Interviewer: The target is a bacterial DUF4230 domain-containing protein, possibly just one domain of it, and the binder has 64 residues.

Target: MFNEPVTIEDTDQSFWEGLLWGQVVKAHGVIEVNMGVDLAGIGENDVEVTKDKVIVSVAGAELFNSRLVGAINVENKQGILKRLFDNDDGYNQALAELTKQAEEAAKDPELVSRANERATEEISRLLGYVVTDREVEVVIGD

Starting binder: PPLEDMFEFLFKVFLKLLKPRRDDDDDGDDDDDDDAERRMVERFLRALERLLDEFLARARRRAA

Predicted starting complex, target first:
Amino acid sequence: MFNEPVTIEDTDQSFWEGLLWGQVVKAHGVIEVNMGVDLAGIGENDVEVTKDKVIVSVAGAELFNSRLVGAINVENKQGILKRLFDNDDGYNQALAELTKQAEEAAKDPELVSRANERATEEISRLLGYVVTDREVEVVIGD
Amino acid sequence: PPLEDMFEFLFKVFLKLLKPRRDDDDDGDDDDDDDAERRMVERFLRALERLLDEFLARARRRAA
């Protein structure tokens, strides 16, 4: 699993409105989302060497992981703010929903396209250490 | 593990570049090929060394 040269970290403000403690609440948090291309999945059949080029086919950028950065804050309809700690009722539910919202937002085609473009640039740079006498092409599959 | 997977990837590409030029050519002259192969291996090892140095420099910045 290669994260260093092709991983894109995107910190995203997420919110969730739903029921906690029998009340409609609005929860907020920052979820860090890591996207990148898994170089370990590139096999011998994905590398084509011709006289003119080296062509490497990679699967598109995928979500590797996500994590909460900082606290979860919850607001009820009266505008009363409460900070949730990890031993509070509703913390795990709010975290799961905030994470779900952030991960769905990360599937935005524009974000995936930027991650793919970045991965292509980084993989091409890596190949430049080894391939010196011909052109290098990186192709994103499906 | 990220460094290991990256080196493995580059090594796979390098091995494909090392393969003999054409199968329909006989292996009648190996001496010049050995010298060329050794130069390619030396260049590859230097490239890996530079890459490792860059990776270690990044790790020091993160650990600070």
């Amino acid at each position: 699993m290669f994260n260093e040269p092709v991983t894109i970290e995107d910190t995203d403000q997420s919110f969730w409105e739903g029921l906690l403690w029998g009340q409609v609440v609005k929860a907020h948090g920052v979820i860090e989302v890591n996207m990148g291309v898994d170089l370990a999945g590139i096999g011998e059949n994905d590398v084509e060497v011709t006289k003119d080029k080296v062509i490497v086919s990679v699967a598109g950028a995928e979500l590797f992981n996500s994590r909460l950065v900082g606290a979860i804050n919850v607001e009820n309809k009266q505008g009363i703010l409460k900070r949730l700690f990890d031993n509070d009722d509703g913390y795990n539910q709010a975290l799961a929903e905030l994470t779900k919202q952030a991960e769905e937002a990360a599937k935005d085609p524009e974000l995936v396209s930027r991650a793919n473009e970045r991965a292509t640039e980084e993989i091409s740079r890596l190949l430049g250490y080894v391939v010196t006498d011909r052109e290098v092409e990186v192709v994103i599959g499906d | 593990p990220p460094l290991e997977d990256m080196f493995e990837f580059l090594f796979k590409v390098f091995l494909k570049l090392l393969k003999p030029r054409r199968d329909d050519d006989d292996d009648g002259d190996d001496d010049d090929d050995d010298d060329a192969e050794r130069r390619m291996v030396e260049r590859f090892l230097r490239a890996l060394e530079r890459l490792l140095d860059e990776f270690l420099a990044r790790a020091r910045r993160r650990a600070a």

Where do they meet?

Designer: The binder's two helices cover a hydrophobic patch that includes target Leu39, Ile42, Val47, Leu126, Leu127 and Val130. All structures and binding changes here are computed, with no experimental confirmation.

Interviewer: Binder Phe9, in the first helix, contacts target Leu39, Ile42, Val56, Ile123 and Leu127, while Lys16 meets target Glu44 and Val47. What about Phe9Tyr with Lys16Arg?

Designer: That scores below the start, with no reliable placement. Burying a hydroxyl among hydrophobic residues may be costly.

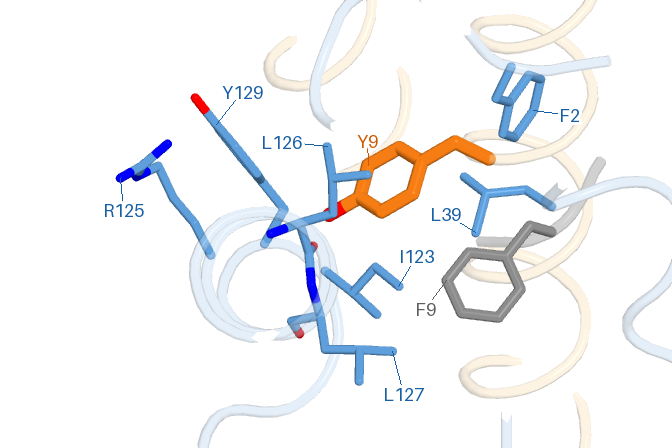
Phe9Tyr overlaid on the earlier pose near target Leu39, Ile123 and Leu127, with the old side chain gray, the new orange and the target blue. Each close-up shows one of several predicted models, with close polar atoms joined by dashes; some don't hold up in repeat predictions, and the text doesn't count them.

Interviewer: Next are Glu4Gln, Phe44Gln and Arg62Lys. Only Phe44, in the second helix, has a steady partner, target Val130.

Designer: Predicted affinity decreases, and the binding position is uncertain. Glutamine probably covers that valine poorly.

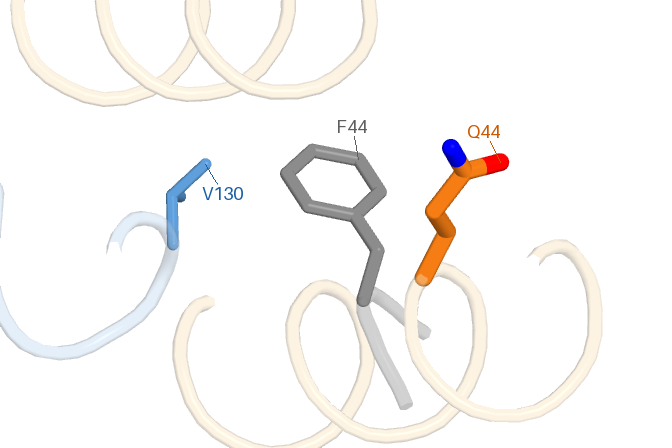
Phe44Gln overlaid on the earlier pose beside target Val130.

Interviewer: And Leu3Gln, Leu10Phe and Arg58Asn? Of these, just Leu10 makes steady contact, with target Leu126 and Val130.

Designer: The set is predicted to be deleterious. The placement is unreliable, so crowding by the ring is only a guess.

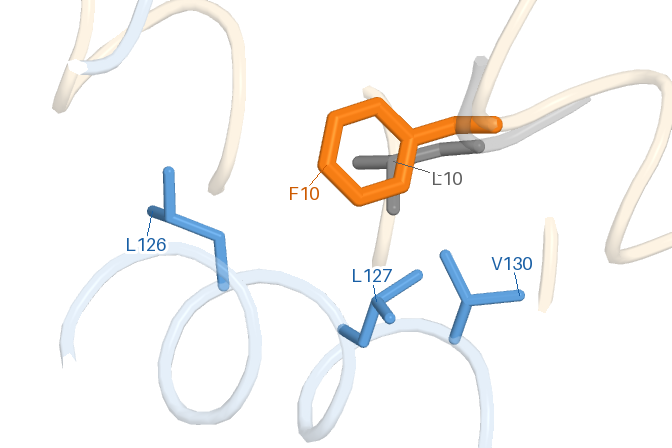
Leu10Phe with target Leu126, Leu127 and Val130.

Interviewer: What of Pro2Asp, Phe7Ile and Leu17Asp? Pro2 grazes the target's N-terminus, Phe7 has no regular partner, and Leu17 meets target Val49, Val130 and Val131.

Designer: This scores below the start and finds no dependable position. A charge among valines is a plausible cause.

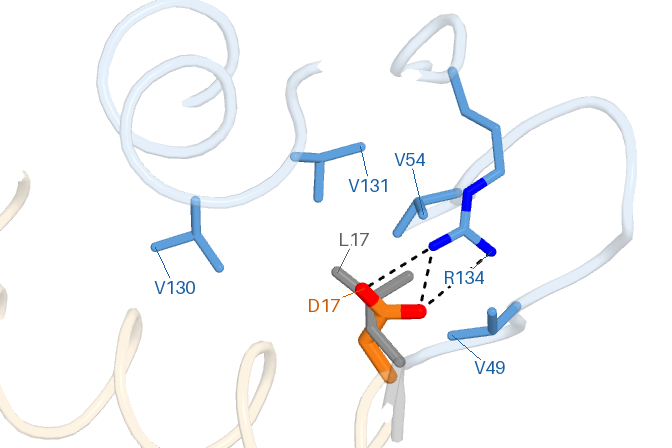
Leu17Asp with target Val49, Val130 and Val131.

Interviewer: Now Phe9Leu, Leu15Arg and Leu51Ile. Phe9 lies in its hydrophobic pocket, Leu15 has no steady partner, and Leu51 touches target Tyr129.

Designer: Predicted affinity increases greatly, making this the working design. Leu9 contacts target Ile42, Val56 and Leu127, Arg15 forms a salt bridge with target Glu44, and Ile51 adds target Leu126. Better fit and charge pairing may both contribute.

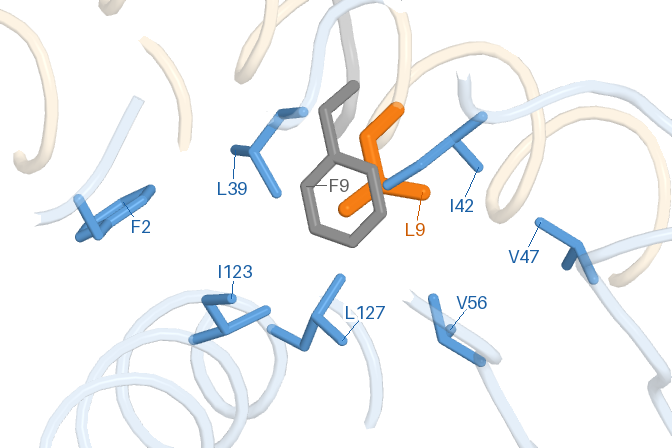
Phe9Leu with target Ile42, Val56 and Leu127.

Interviewer: From there, Leu9Trp and Val13Tyr? Leu9 occupies that pocket, and Val13 rests against target Val47.

Designer: The pair scores far below the working design and cannot be placed with confidence. The rings are probably too bulky here.

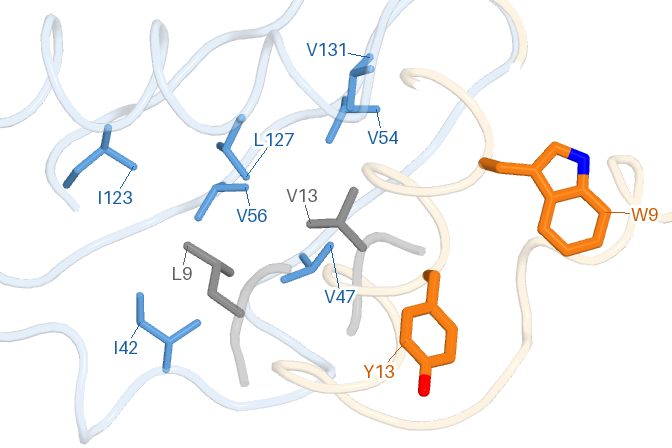
Leu9Trp and Val13Tyr overlaid on the earlier pose near target Ile42, Val47 and Leu127.

Interviewer: How about Pro2Leu and Arg43Lys? Pro2 touches target Met1, and Arg43 brushes target Thr132.

Designer: Predicted affinity decreases sharply. Lys43 hydrogen-bonds to Thr132, but Leu2 has no steady contact, and binder Met6 loses target Phe2 and Leu127. Proline may help position the start of the helix.

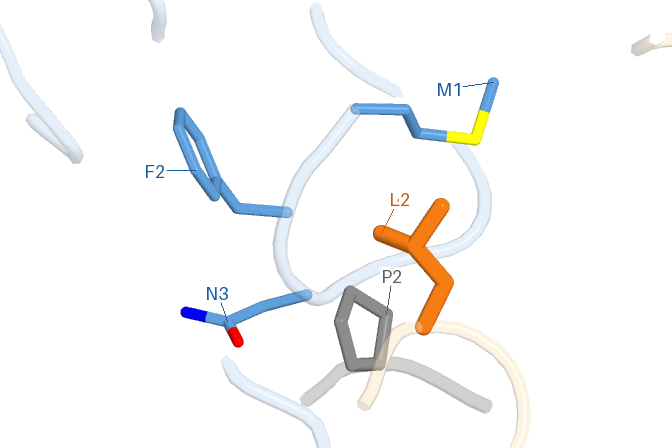
Pro2Leu with target Met1, Phe2 and Asn3.

Interviewer: Then Lys12Ile and Pro20Asp. Lys12 lies against target Gly43 and Glu44, while Pro20 has no consistent contact.

Designer: These are predicted to be beneficial and join the working design. Ile12 adds target Val47, and Asp20, ending the first helix, forms salt bridges with target Lys51 and Arg134. Either the extra hydrophobic cover or the paired charges could be responsible.

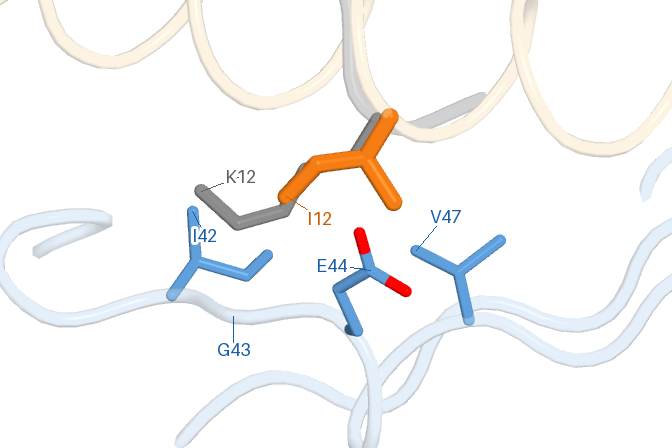
Lys12Ile with target Gly43, Glu44 and Val47.

Interviewer: What about Met6Gln and Phe55Leu? Both original residues touch target Phe2, and Met6 also reaches Leu126 and Leu127.

Designer: That scores far below the working design. Gln6 contacts target Pro5 and Leu126, but both positions let go of Phe2, probably leaving hydrophobic surface exposed.

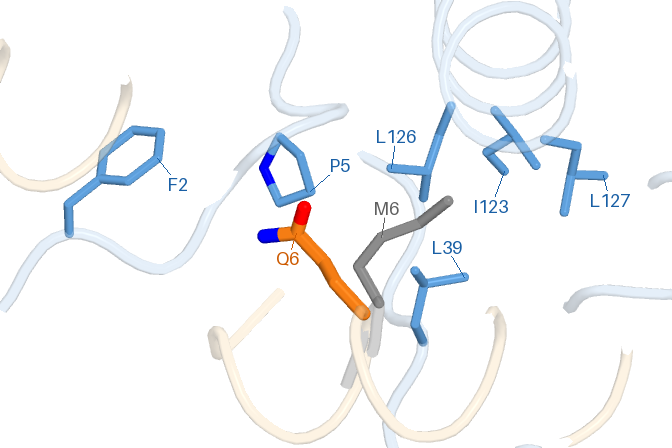
Met6Gln with target Phe2, Pro5, Leu126 and Leu127.

Interviewer: And Ala47Leu with Ile51Pro? Ala47 and Ile51 flank target Tyr129, with Ile51 also against Leu126.

Designer: They are predicted to be strongly deleterious. Leu47 contacts target Val130 instead, and Pro51 keeps only Tyr129. A mid-helix proline breaks backbone hydrogen bonding, which may distort this face.

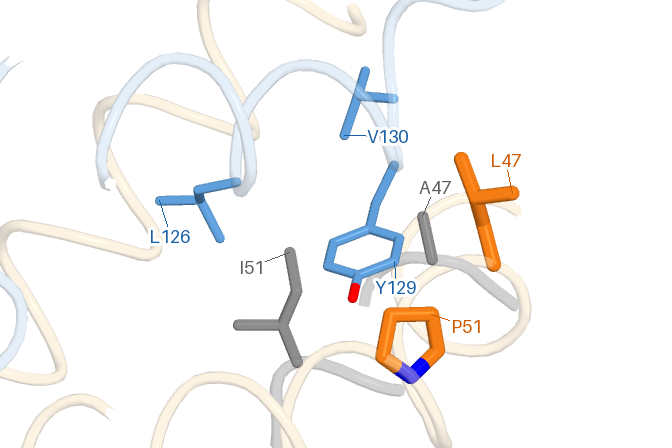
Ala47Leu and Ile51Pro with target Leu126, Tyr129 and Val130.

Interviewer: Take Asp5Tyr, Asp20Glu and Ile51Met. Asp5 touches target Leu39 and Ala40, near the like-charged Asp38. Asp20 bridges target Lys51 and Arg134, and Ile51 meets Leu126 and Tyr129.

Designer: Predicted affinity decreases. Tyr5 keeps its contacts without the repulsion, but Glu20 trades the Lys51 salt bridge for a backbone hydrogen bond, and Met51 loses Leu126. Those losses may outweigh any relief.

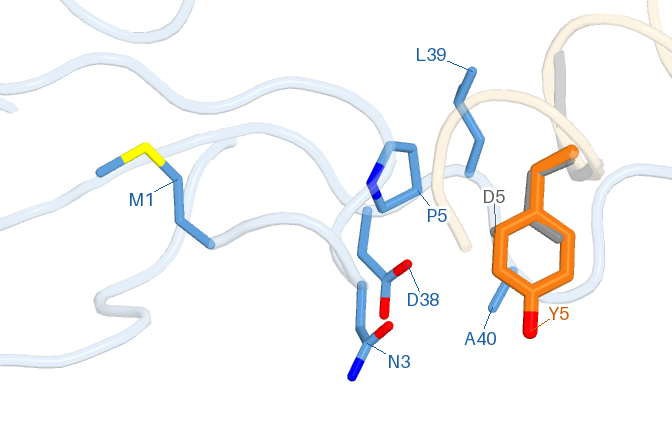
Asp5Tyr with target Asp38, Leu39 and Ala40.

Interviewer: Suppose Asp20Glu comes with Asp5Glu and Leu10Tyr instead? The aspartates start as just described, and Leu10 now touches target Leu127 and Val130.

Designer: This scores below the working design, despite new hydrogen bonds from Glu5 to the target backbone at Leu39 and Ala40, and from Tyr10 at Leu126. Glu20 again lacks the Lys51 salt bridge, suggesting that the shorter aspartate fits better.

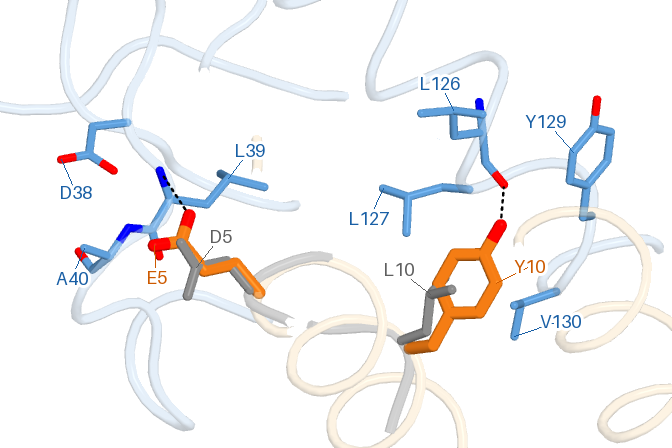
Asp5Glu and Leu10Tyr with target Leu39, Ala40 and Leu126.

Interviewer: Next, Lys16Gly and Arg43Lys. Lys16 hydrogen-bonds to the backbone of target Glu44 and Val47 and touches Val49. Arg43 has no steady partner now.

Designer: The pair is predicted to be neutral, so the working design stays. Gly16 only grazes Val49, while Lys43 hydrogen-bonds to target Thr132. Either Lys16 matters little or the changes offset each other.

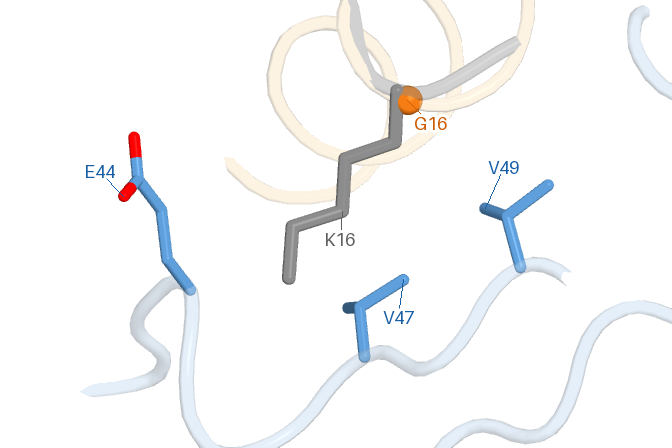
Lys16Gly with target Glu44, Val47 and Val49.

Interviewer: And Leu10Ala with Leu56Ala? Leu10 lies against target Leu127 and Val130, and Leu56 makes no regular contact.

Designer: Predicted affinity is about unchanged, and neither is kept. Ala10 hardly reaches those residues, so this position seems to tolerate shrinking better than an aromatic ring.

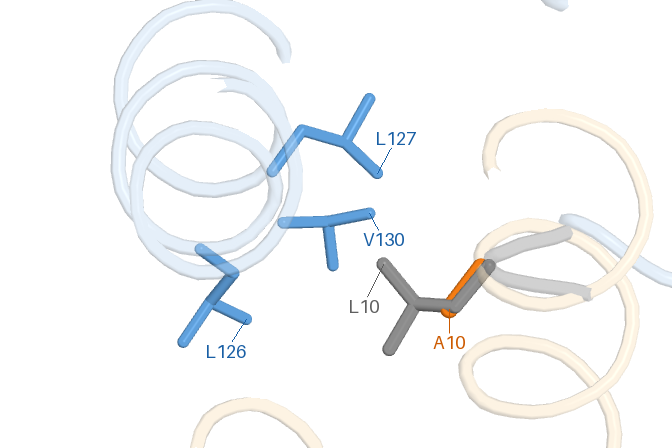
Leu10Ala with target Leu126, Leu127 and Val130.

Interviewer: What of Glu8Arg and Asp24Ser? Glu8 brushes target Ile42, and Asp24, in the binder's loop, brushes target Lys51.

Designer: That scores level with the working design, which stays. Arg8 hydrogen-bonds to the backbone of target Leu39, Ala40 and Ile42, and Ser24 to Lys51. Such bonds may merely replace ones made with water.

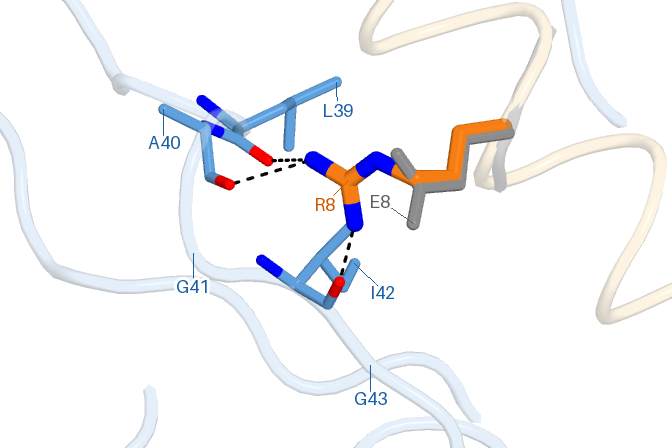
Glu8Arg with target Leu39, Ala40 and Ile42.

Interviewer: Now Pro2Leu with Leu17Phe. Pro2 touches target Met1, and Leu17 currently rests against target Arg134.

Designer: Together they are predicted to be highly deleterious. Leu2 keeps Met1 and adds a backbone hydrogen bond, Phe17 touches target Asp133 and Arg134, and binder Val13 loses target Val54. The ring may displace the helix, though Pro2Leu could also be responsible.

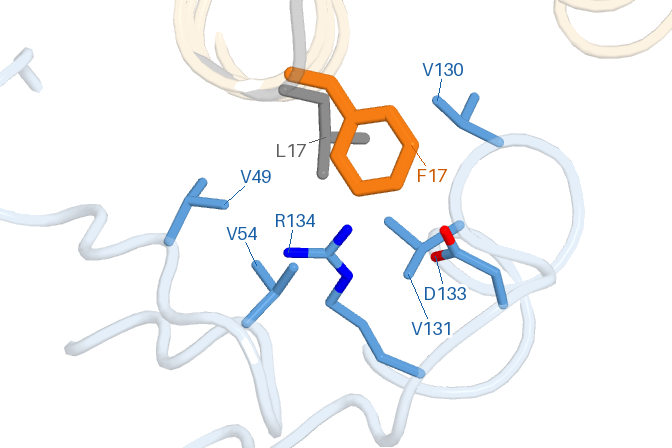
Leu17Phe with target Val54, Asp133 and Arg134.

Interviewer: And Leu17Lys with Glu54Ala? Leu17 meets target Arg134. Glu54 forms a salt bridge with target Arg125 and a hydrogen bond with Tyr129, near the like-charged Glu122.

Designer: Predicted affinity decreases steeply. Lys17 touches target Val131 and pairs with Asp133, but Ala54 has no steady contact, and binder Val13 again loses target Val54. The new salt bridge apparently cannot repay those losses.

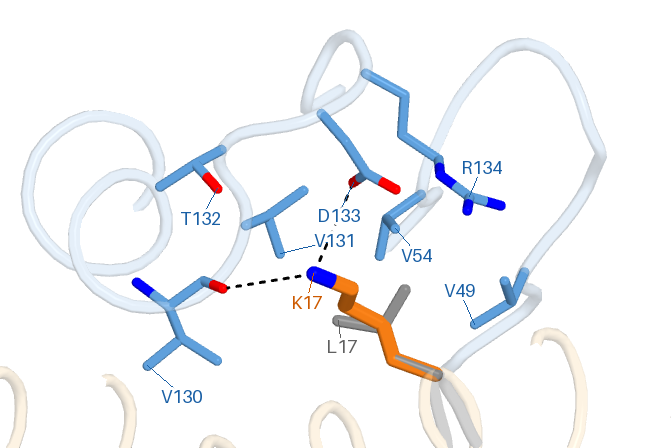
Leu17Lys with target Val54, Val131 and Asp133.

Interviewer: Which design is best overall?

Designer: The one carrying Phe9Leu, Lys12Ile, Leu15Arg, Pro20Asp and Leu51Ile. It scores far above the start, with a confidently predicted interface.

Final binder: PPLEDMFELLFIVFRKLLKDRRDDDDDGDDDDDDDAERRMVERFLRALERILDEFLARARRRAA

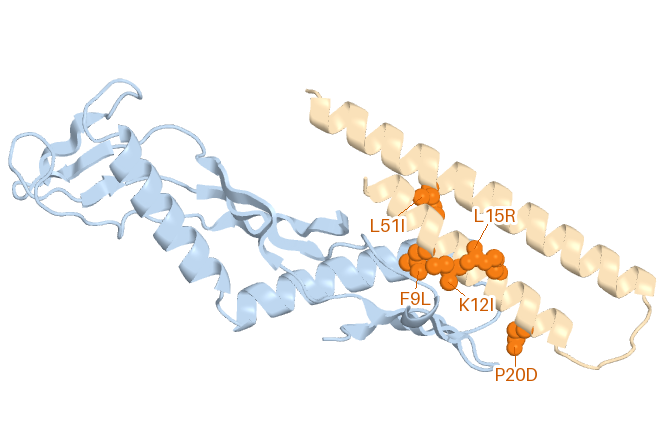
The final complex, with the target pale blue, the binder pale orange and the substituted side chains as orange spheres.

Interviewer: What does this target want from a binder?

Designer: Substitutions came in groups, so individual roles are inferred. The predictions favor a hydrophobic face of moderate bulk: binder Met6, Leu9, Ile12, Val13 and Leu17 along the first helix, with Phe44, Ala47, Ile51 and Phe55 along the second. At the rim they favor complementary charges, with Arg15 facing target Glu44, Asp20 facing Lys51 and Arg134, and Glu54 facing Arg125. They also favor keeping Pro2. They disfavor aromatic rings at binder positions 9, 10, 13 and 17, polar replacements at 6, 17 and 44, glutamate at 20, and proline in the middle of a helix.